# Reading the interface between a minibinder and a NUDIX hydrolase

The target is a NUDIX hydrolase from Bacteroidota.

Target sequence: MQRFNIRVYGICLNERNEVLLSDESYRNLNFTKFPGGGLEFGEGMIDCLNREFQEEFNLAIEVGELFYLTDFFQVSAFSDKDQVISVYYLIQANLDSLDELVRNQSSEEKLHWVNLSKLKEDLLTFPIDKIVVKQIINYQ

Starting binder: NSLRARLFDIQEFILVAVEEVKQTNPDQDLIRRMESLAAQSAPLGRKADAEGLTPAEEARYESLMDQLVVLLEKGRA

Structure prediction before any mutation:
Amino acid sequence: MQRFNIRVYGICLNERNEVLLSDESYRNLNFTKFPGGGLEFGEGMIDCLNREFQEEFNLAIEVGELFYLTDFFQVSAFSDKDQVISVYYLIQANLDSLDELVRNQSSEEKLHWVNLSKLKEDLLTFPIDKIVVKQIINYQ
Amino acid sequence: NSLRARLFDIQEFILVAVEEVKQTNPDQDLIRRMESLAAQSAPLGRKADAEGLTPAEEARYESLMDQLVVLLEKGRA
Repeated sequence: MQRFNIRVYGICLNERNEVLLSDESYRNLNFTKFPGGGLEFGEGMIDCLNREFQEEFNLAIEVGELFYLTDFFQVSAFSDKDQVISVYYLIQANLDSLDELVRNQSSEEKLHWVNLSKLKEDLLTFPIDKIVVKQIINYQ
Repeated sequence: NSLRARLFDIQEFILVAVEEVKQTNPDQDLIRRMESLAAQSAPLGRKADAEGLTPAEEARYESLMDQLVVLLEKGRA
């Protein structure tokens, strides 16, 4: 059965002009993305982000403005059964808590800060994240 | 941290990685083998994400992923 697959991500900027990225690994494959996850039936997008950050990081966040969503058809790795919509919100959290998470890394998922002066598309693995990086660089 | 929670990102990465190899590696037999494994894994990955797999399906998916990772490493080198 065909479905829409809604992916919701957080863009976390701190007072040091850094953005939060996630490095993940699987079977020696490594990829870098914005943190987030899939929308589940029965929740809103803000609920989704709060749930994902609570589940993955045990972290309370404040979800702010919608920053970007895809307005074009995305090819999905799940073949012709899923149509993906990607949604990005600005988020905030306690900076000391975030810095602690950055220091306390797991082997499979590592959060890290990237200074906006060094942020560029090739730091991100996925095409949509590269588009979002362009928007962040232009954000005032 | 379960495999189910990360399956979408893993399958999207495979799509990106296979496309990268296609653009940079002239070995057409390697490319066809990677594409075949990716195509076989995608329905299982989707089913795992949506509802879970039987033990037999899980073993099949893991076997496909083992083979695909080896080919990706060869193709990206």

Every structure and binding outcome here is a computational prediction, not a measurement.

## The helical face and the N-terminus

Round 1. Would dropping F8D mean missing a better predicted binder than the starting design, our first incumbent?

Prediction: No, drop it; binding declines. The binder's Phe8, in helix 1, rests against the target's Asn5, Arg7, Phe78 and Val84. Aspartate forms a salt bridge with Arg7 but loses Asn5 and Val84, so the charge pair seems a poor trade for the ring.

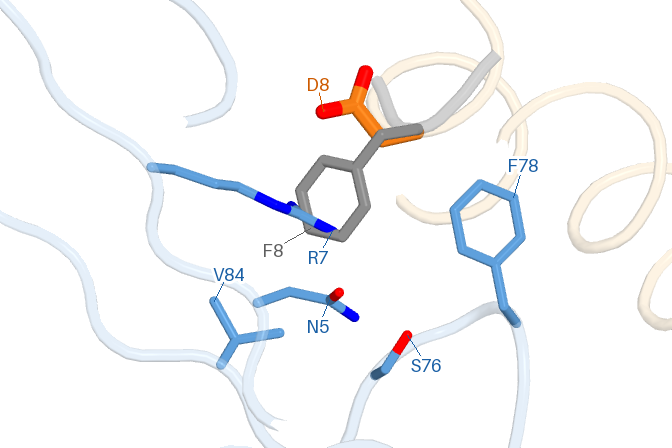
F8D, with the old side chain gray, the new one orange, and target Asn5, Arg7, Ser76, Phe78 and Val84 blue. Dashes in these pictures mark polar contacts in a single prediction; the text follows the consensus of the predictions, so the two can differ.

Round 2. Is G45D expected to bind worse than the incumbent?

Prediction: Yes, far worse. The binder's Gly45, in helix 2, only grazes target Phe78. Aspartate puts a negative charge near target Asp82, and binder Phe8 and Arg46 lose their packing against Phe78, which meets other residues instead. Crowding and repulsion may both contribute.

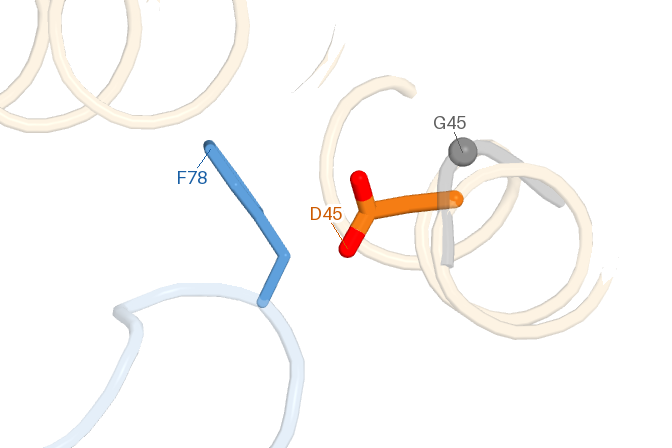
G45D beside target Phe78.

Round 3. True or false: with E62D, modelled binding falls below the incumbent's.

Prediction: False; it binds about as well. Either acid at this helix 3 position forms a salt bridge with target Arg27, so the shorter reach appears sufficient. The incumbent stays.

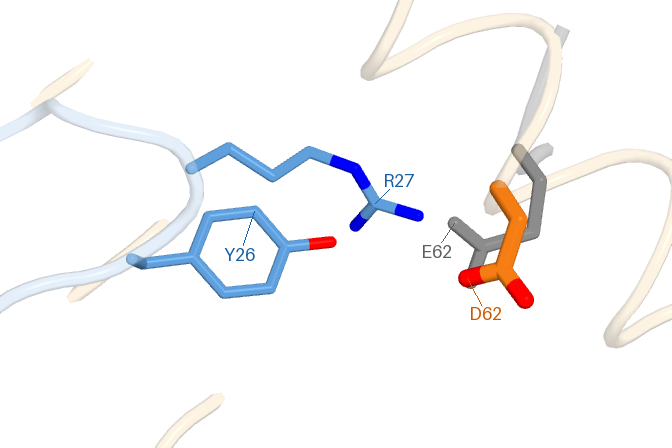
E62D with target Tyr26 and Arg27.

Round 4. How does N1R compare with the incumbent in predicted affinity?

Prediction: It outperforms the incumbent. The binder's N-terminal Asn1 merely brushes target Glu108. Arginine, long and positively charged, forms salt bridges with target Glu24, Glu56 and Glu109, which apparently outweigh the like charge of target Lys33 nearby. N1R is carried forward.

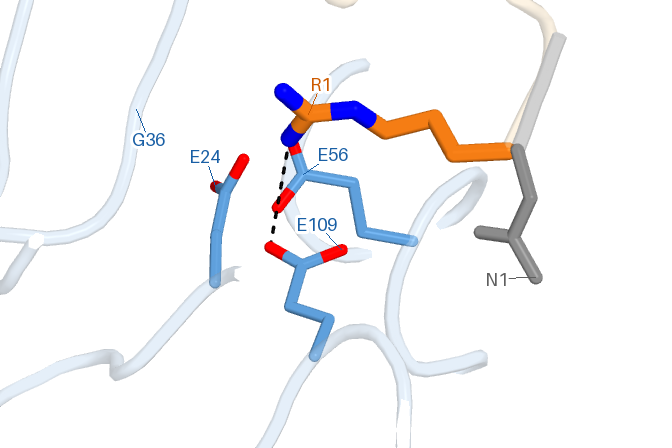
N1R with target Glu24, Gly36, Glu56 and Glu109.

Round 5. I'm tempted to skip F8E. Would I miss a better predicted binder?

Prediction: No, skip it; binding weakens. Glutamate hydrogen-bonds to target Asn5 and pairs with target Arg7, but lacks the ring's packing against target Asn5 and Val84. Both acids fall short, suggesting that this site rewards broad nonpolar contact over charge pairing.

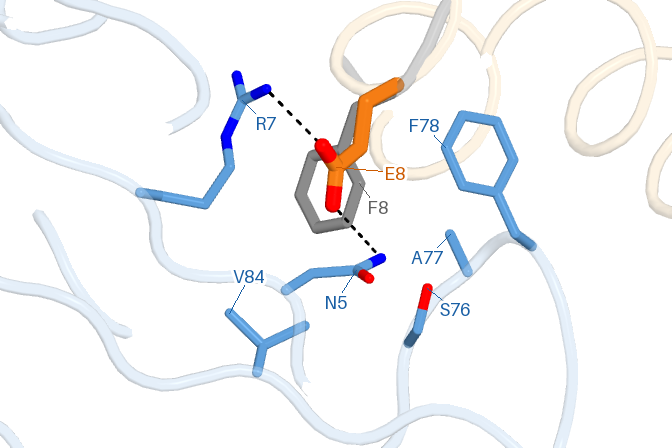
F8E with target Asn5, Arg7, Ser76, Ala77, Phe78 and Val84.

Round 6. Is G45I a worse modelled binder than the incumbent?

Prediction: Yes, by a wide margin. Isoleucine packs against target Phe78, but binder Leu7 loses that ring, while binder Leu3 and Arg46 lose packing with target Tyr26 and Asp82, respectively. Since charged and nonpolar replacements both fare badly, lack of room is the likely shared problem.

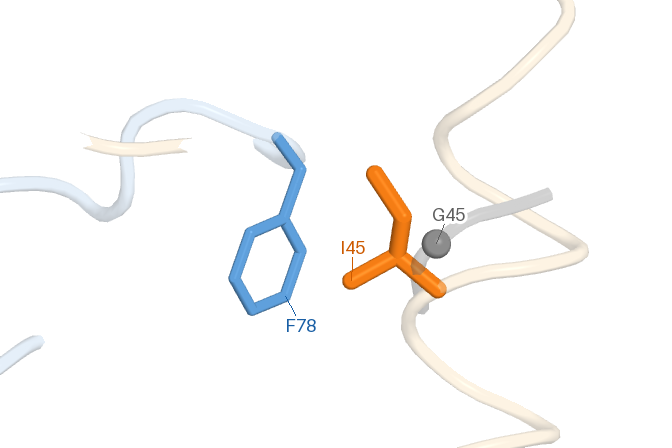
G45I beside target Phe78.

Round 7. True or false: R1E and E12I together lower predicted affinity.

Prediction: True, and greatly. Glutamate at binder position 1 makes no lasting contact, giving up the salt bridges to target Glu24, Glu56 and Glu109. In helix 1, binder Ile12 keeps contact with target Phe126 and adds Ala77. The charge reversal is a plausible cause, but the edits are not tested separately.

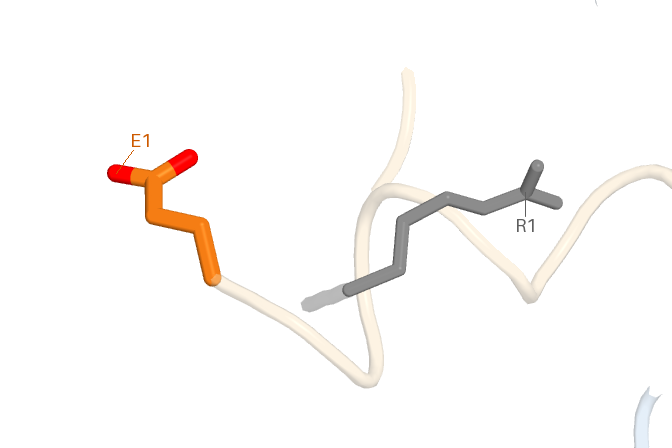
R1E, with the old binder overlaid on the new pose and no target residue near enough to draw.

## The rim and the surroundings of target Phe78

Round 8. How does a variant with L15K and L68F compare in expected affinity?

Prediction: It beats the incumbent. In helix 1, binder Lys15 retains leucine's contact with target Ala77 and adds a hydrogen bond to the backbone of target Val75. In helix 3, binder Phe68 just reaches target Leu29, where leucine had no consistent contact. Elsewhere, binder Glu12 gains a hydrogen bond to the Ala77 backbone, while binder Arg6 and Glu62 lose salt bridges to target Glu24 and Arg27. Both edits are carried forward, though neither can be credited alone.

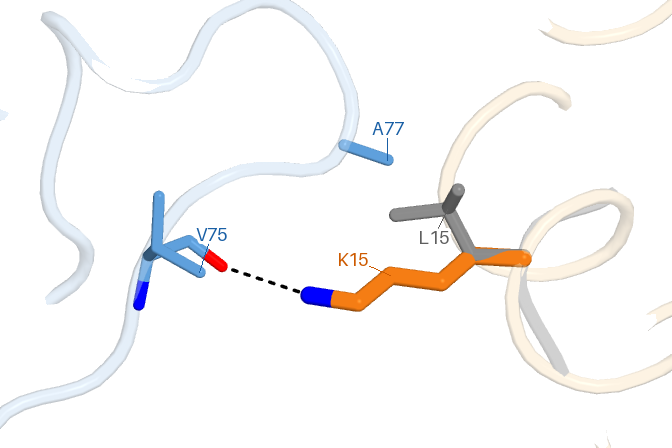
L15K with target Val75 and Ala77.

Round 9. Would leaving out A48G mean missing a better predicted binder?

Prediction: Yes, keep it; it binds better. Neither alanine nor glycine at this helix 2 position holds a contact with the target. Binder Arg1 gains a hydrogen bond to the backbone of target Gly36 and packing against target Glu109, but the contacts do not explain how the edit helps. A48G joins the incumbent.

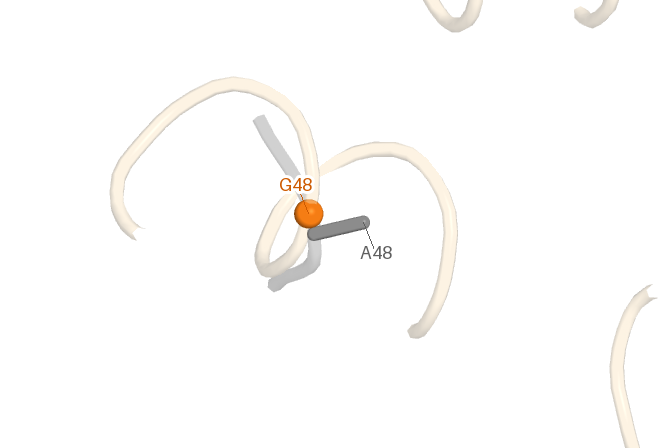
A48G, with no target residue near enough to draw.

Round 10. Is E62A computed to bind worse than the incumbent?

Prediction: No, it is roughly equivalent. Binder Glu62 now lies against target Arg27 without a salt bridge, and alanine preserves that contact. The charge seems dispensable, and the incumbent stands.

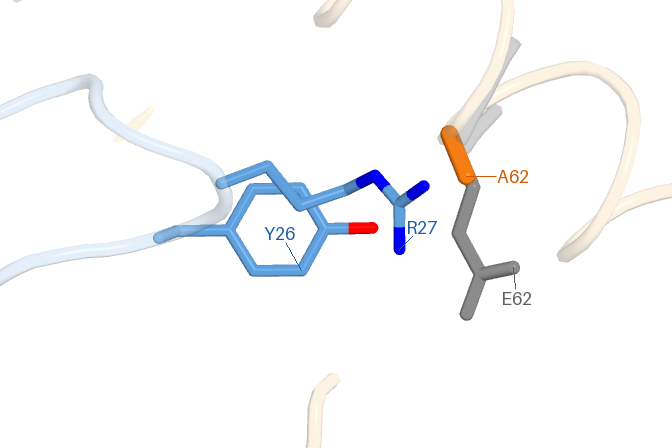
E62A with target Tyr26 and Arg27.

Round 11. True or false: with L7E, the binder is expected to hold the target less well.

Prediction: True, far less well. Binder Leu7, in helix 1, packs against target Phe78, which glutamate scarcely meets. Binder Arg1 also loses its bonds to target Glu24 and Gly36, although binder Asp49 gains bonds to target Asn5 and Arg7. The aromatic ring probably needs a nonpolar neighbor here.

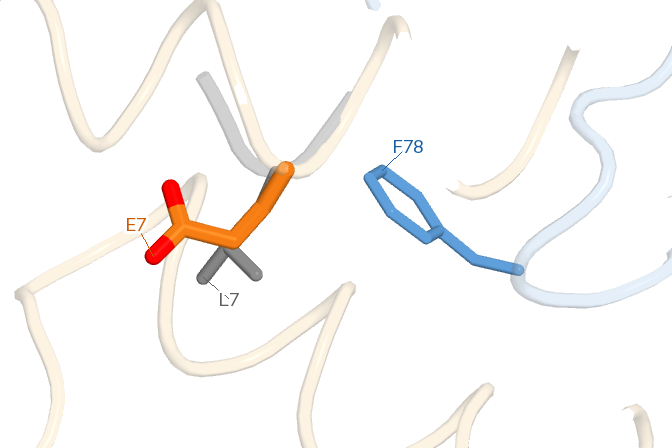
L7E beside target Phe78.

## Around target Tyr26 and along helix 2

Round 12. Where does the pair E62A and M65V stand in predicted affinity?

Prediction: It matches the incumbent closely. In helix 3, binder Ala62 still touches target Arg27, and binder Val65 meets target Tyr26 and Leu29 as methionine does. Smaller side chains seem adequate, but neither is adopted.

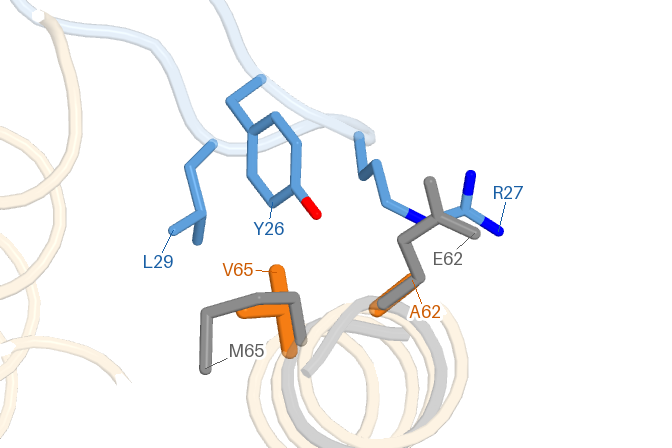
E62A and M65V with target Tyr26, Arg27 and Leu29.

Round 13. If I drop the variant with R6M and D49E, do I miss a better predicted binder?

Prediction: No, it binds about the same. In helix 1, binder Met6 keeps contact with target Tyr26 but loses arginine's salt bridge to Glu108 and hydrogen bond to the Ser25 backbone. In helix 2, binder Glu49 retains target Arg3 and Phe78 and adds a salt bridge to Arg7. The effects may cancel, or both may be small. Neither edit is kept.

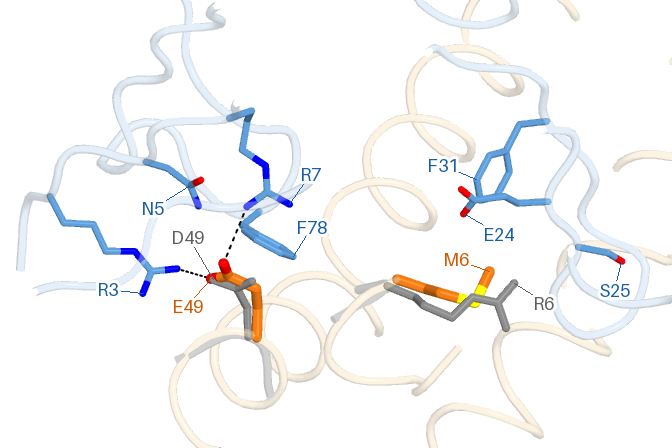
R6M and D49E with target Arg3, Asn5, Arg7, Glu24, Ser25, Phe31 and Phe78.

Round 14. Is M65V alone predicted to bind worse than the incumbent?

Prediction: No, it is comparable. Valine again preserves the packing against target Tyr26 and Leu29. Binder Arg1 loses its hydrogen bond to target Gly36 at no evident cost. The incumbent keeps methionine.

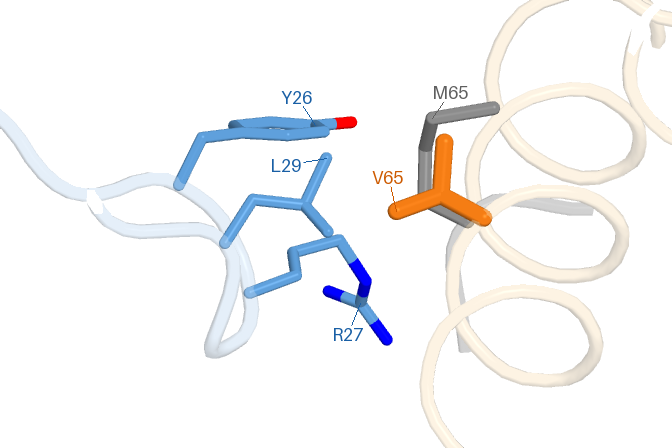
M65V with target Tyr26, Arg27 and Leu29.

Round 15. True or false: A42Q weakens modelled binding.

Prediction: False; it binds about equally well. Binder Ala42, in helix 2, touches target Phe78. Glutamine does too, and adds a hydrogen bond to the backbone of target Ala77. That bond may only repay the cost of shedding water, and the edit is not retained.

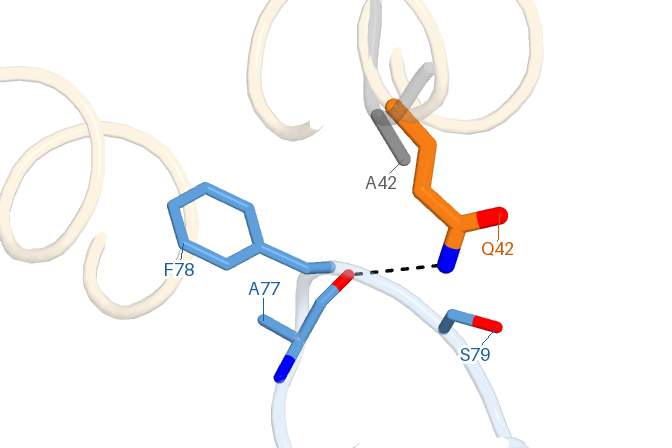
A42Q with target Ala77, Phe78 and Ser79.

Round 16. How does E62D compare with the present incumbent in predicted affinity?

Prediction: The two are closely matched. Where glutamate simply rests against target Arg27, aspartate adds a salt bridge to it, plus packing and a hydrogen bond with target Tyr26. Binder Tyr61 loses its contact with Tyr26, perhaps offsetting the gain. The incumbent is unchanged.

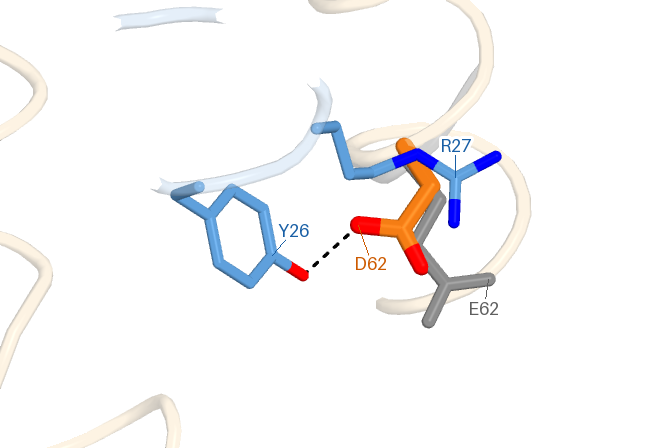
E62D with target Tyr26 and Arg27.

## The whole interface

The best design carries N1R, L15K, A48G and L68F. It is predicted to bind far better than the start, with a confidently modelled interface.

Final binder: RSLRARLFDIQEFIKVAVEEVKQTNPDQDLIRRMESLAAQSAPLGRKGDAEGLTPAEEARYESLMDQFVVLLEKGRA

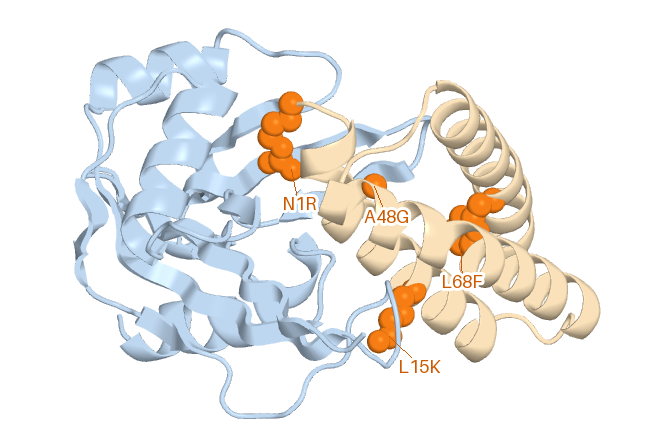
The final complex, with the target pale blue, the binder pale orange and side chains that differ from the start as orange spheres.

The predictions favor a nonpolar setting for target Phe78: leucine at binder position 7, phenylalanine at 8 and glycine at 45 to leave room. They also favor arginine at position 1, facing target Glu24, Glu56 and Glu109. Binder Asp9 pairs with target Arg7 and Lys33, and binder Phe13 sits against target Leu29, Phe31, Thr125 and Phe126, though no edit tests either.

On the binder's periphery, Lys15 and Phe68 are favored as a pair, and Gly48 for unclear reasons. Positions 42, 62 and 65 tolerate the replacements tried, and extra polar bonds at 42 and 62 bring no predicted gain. The predictions argue against acids at 7 and 8, added bulk at 45 and, less certainly, a negative charge at 1.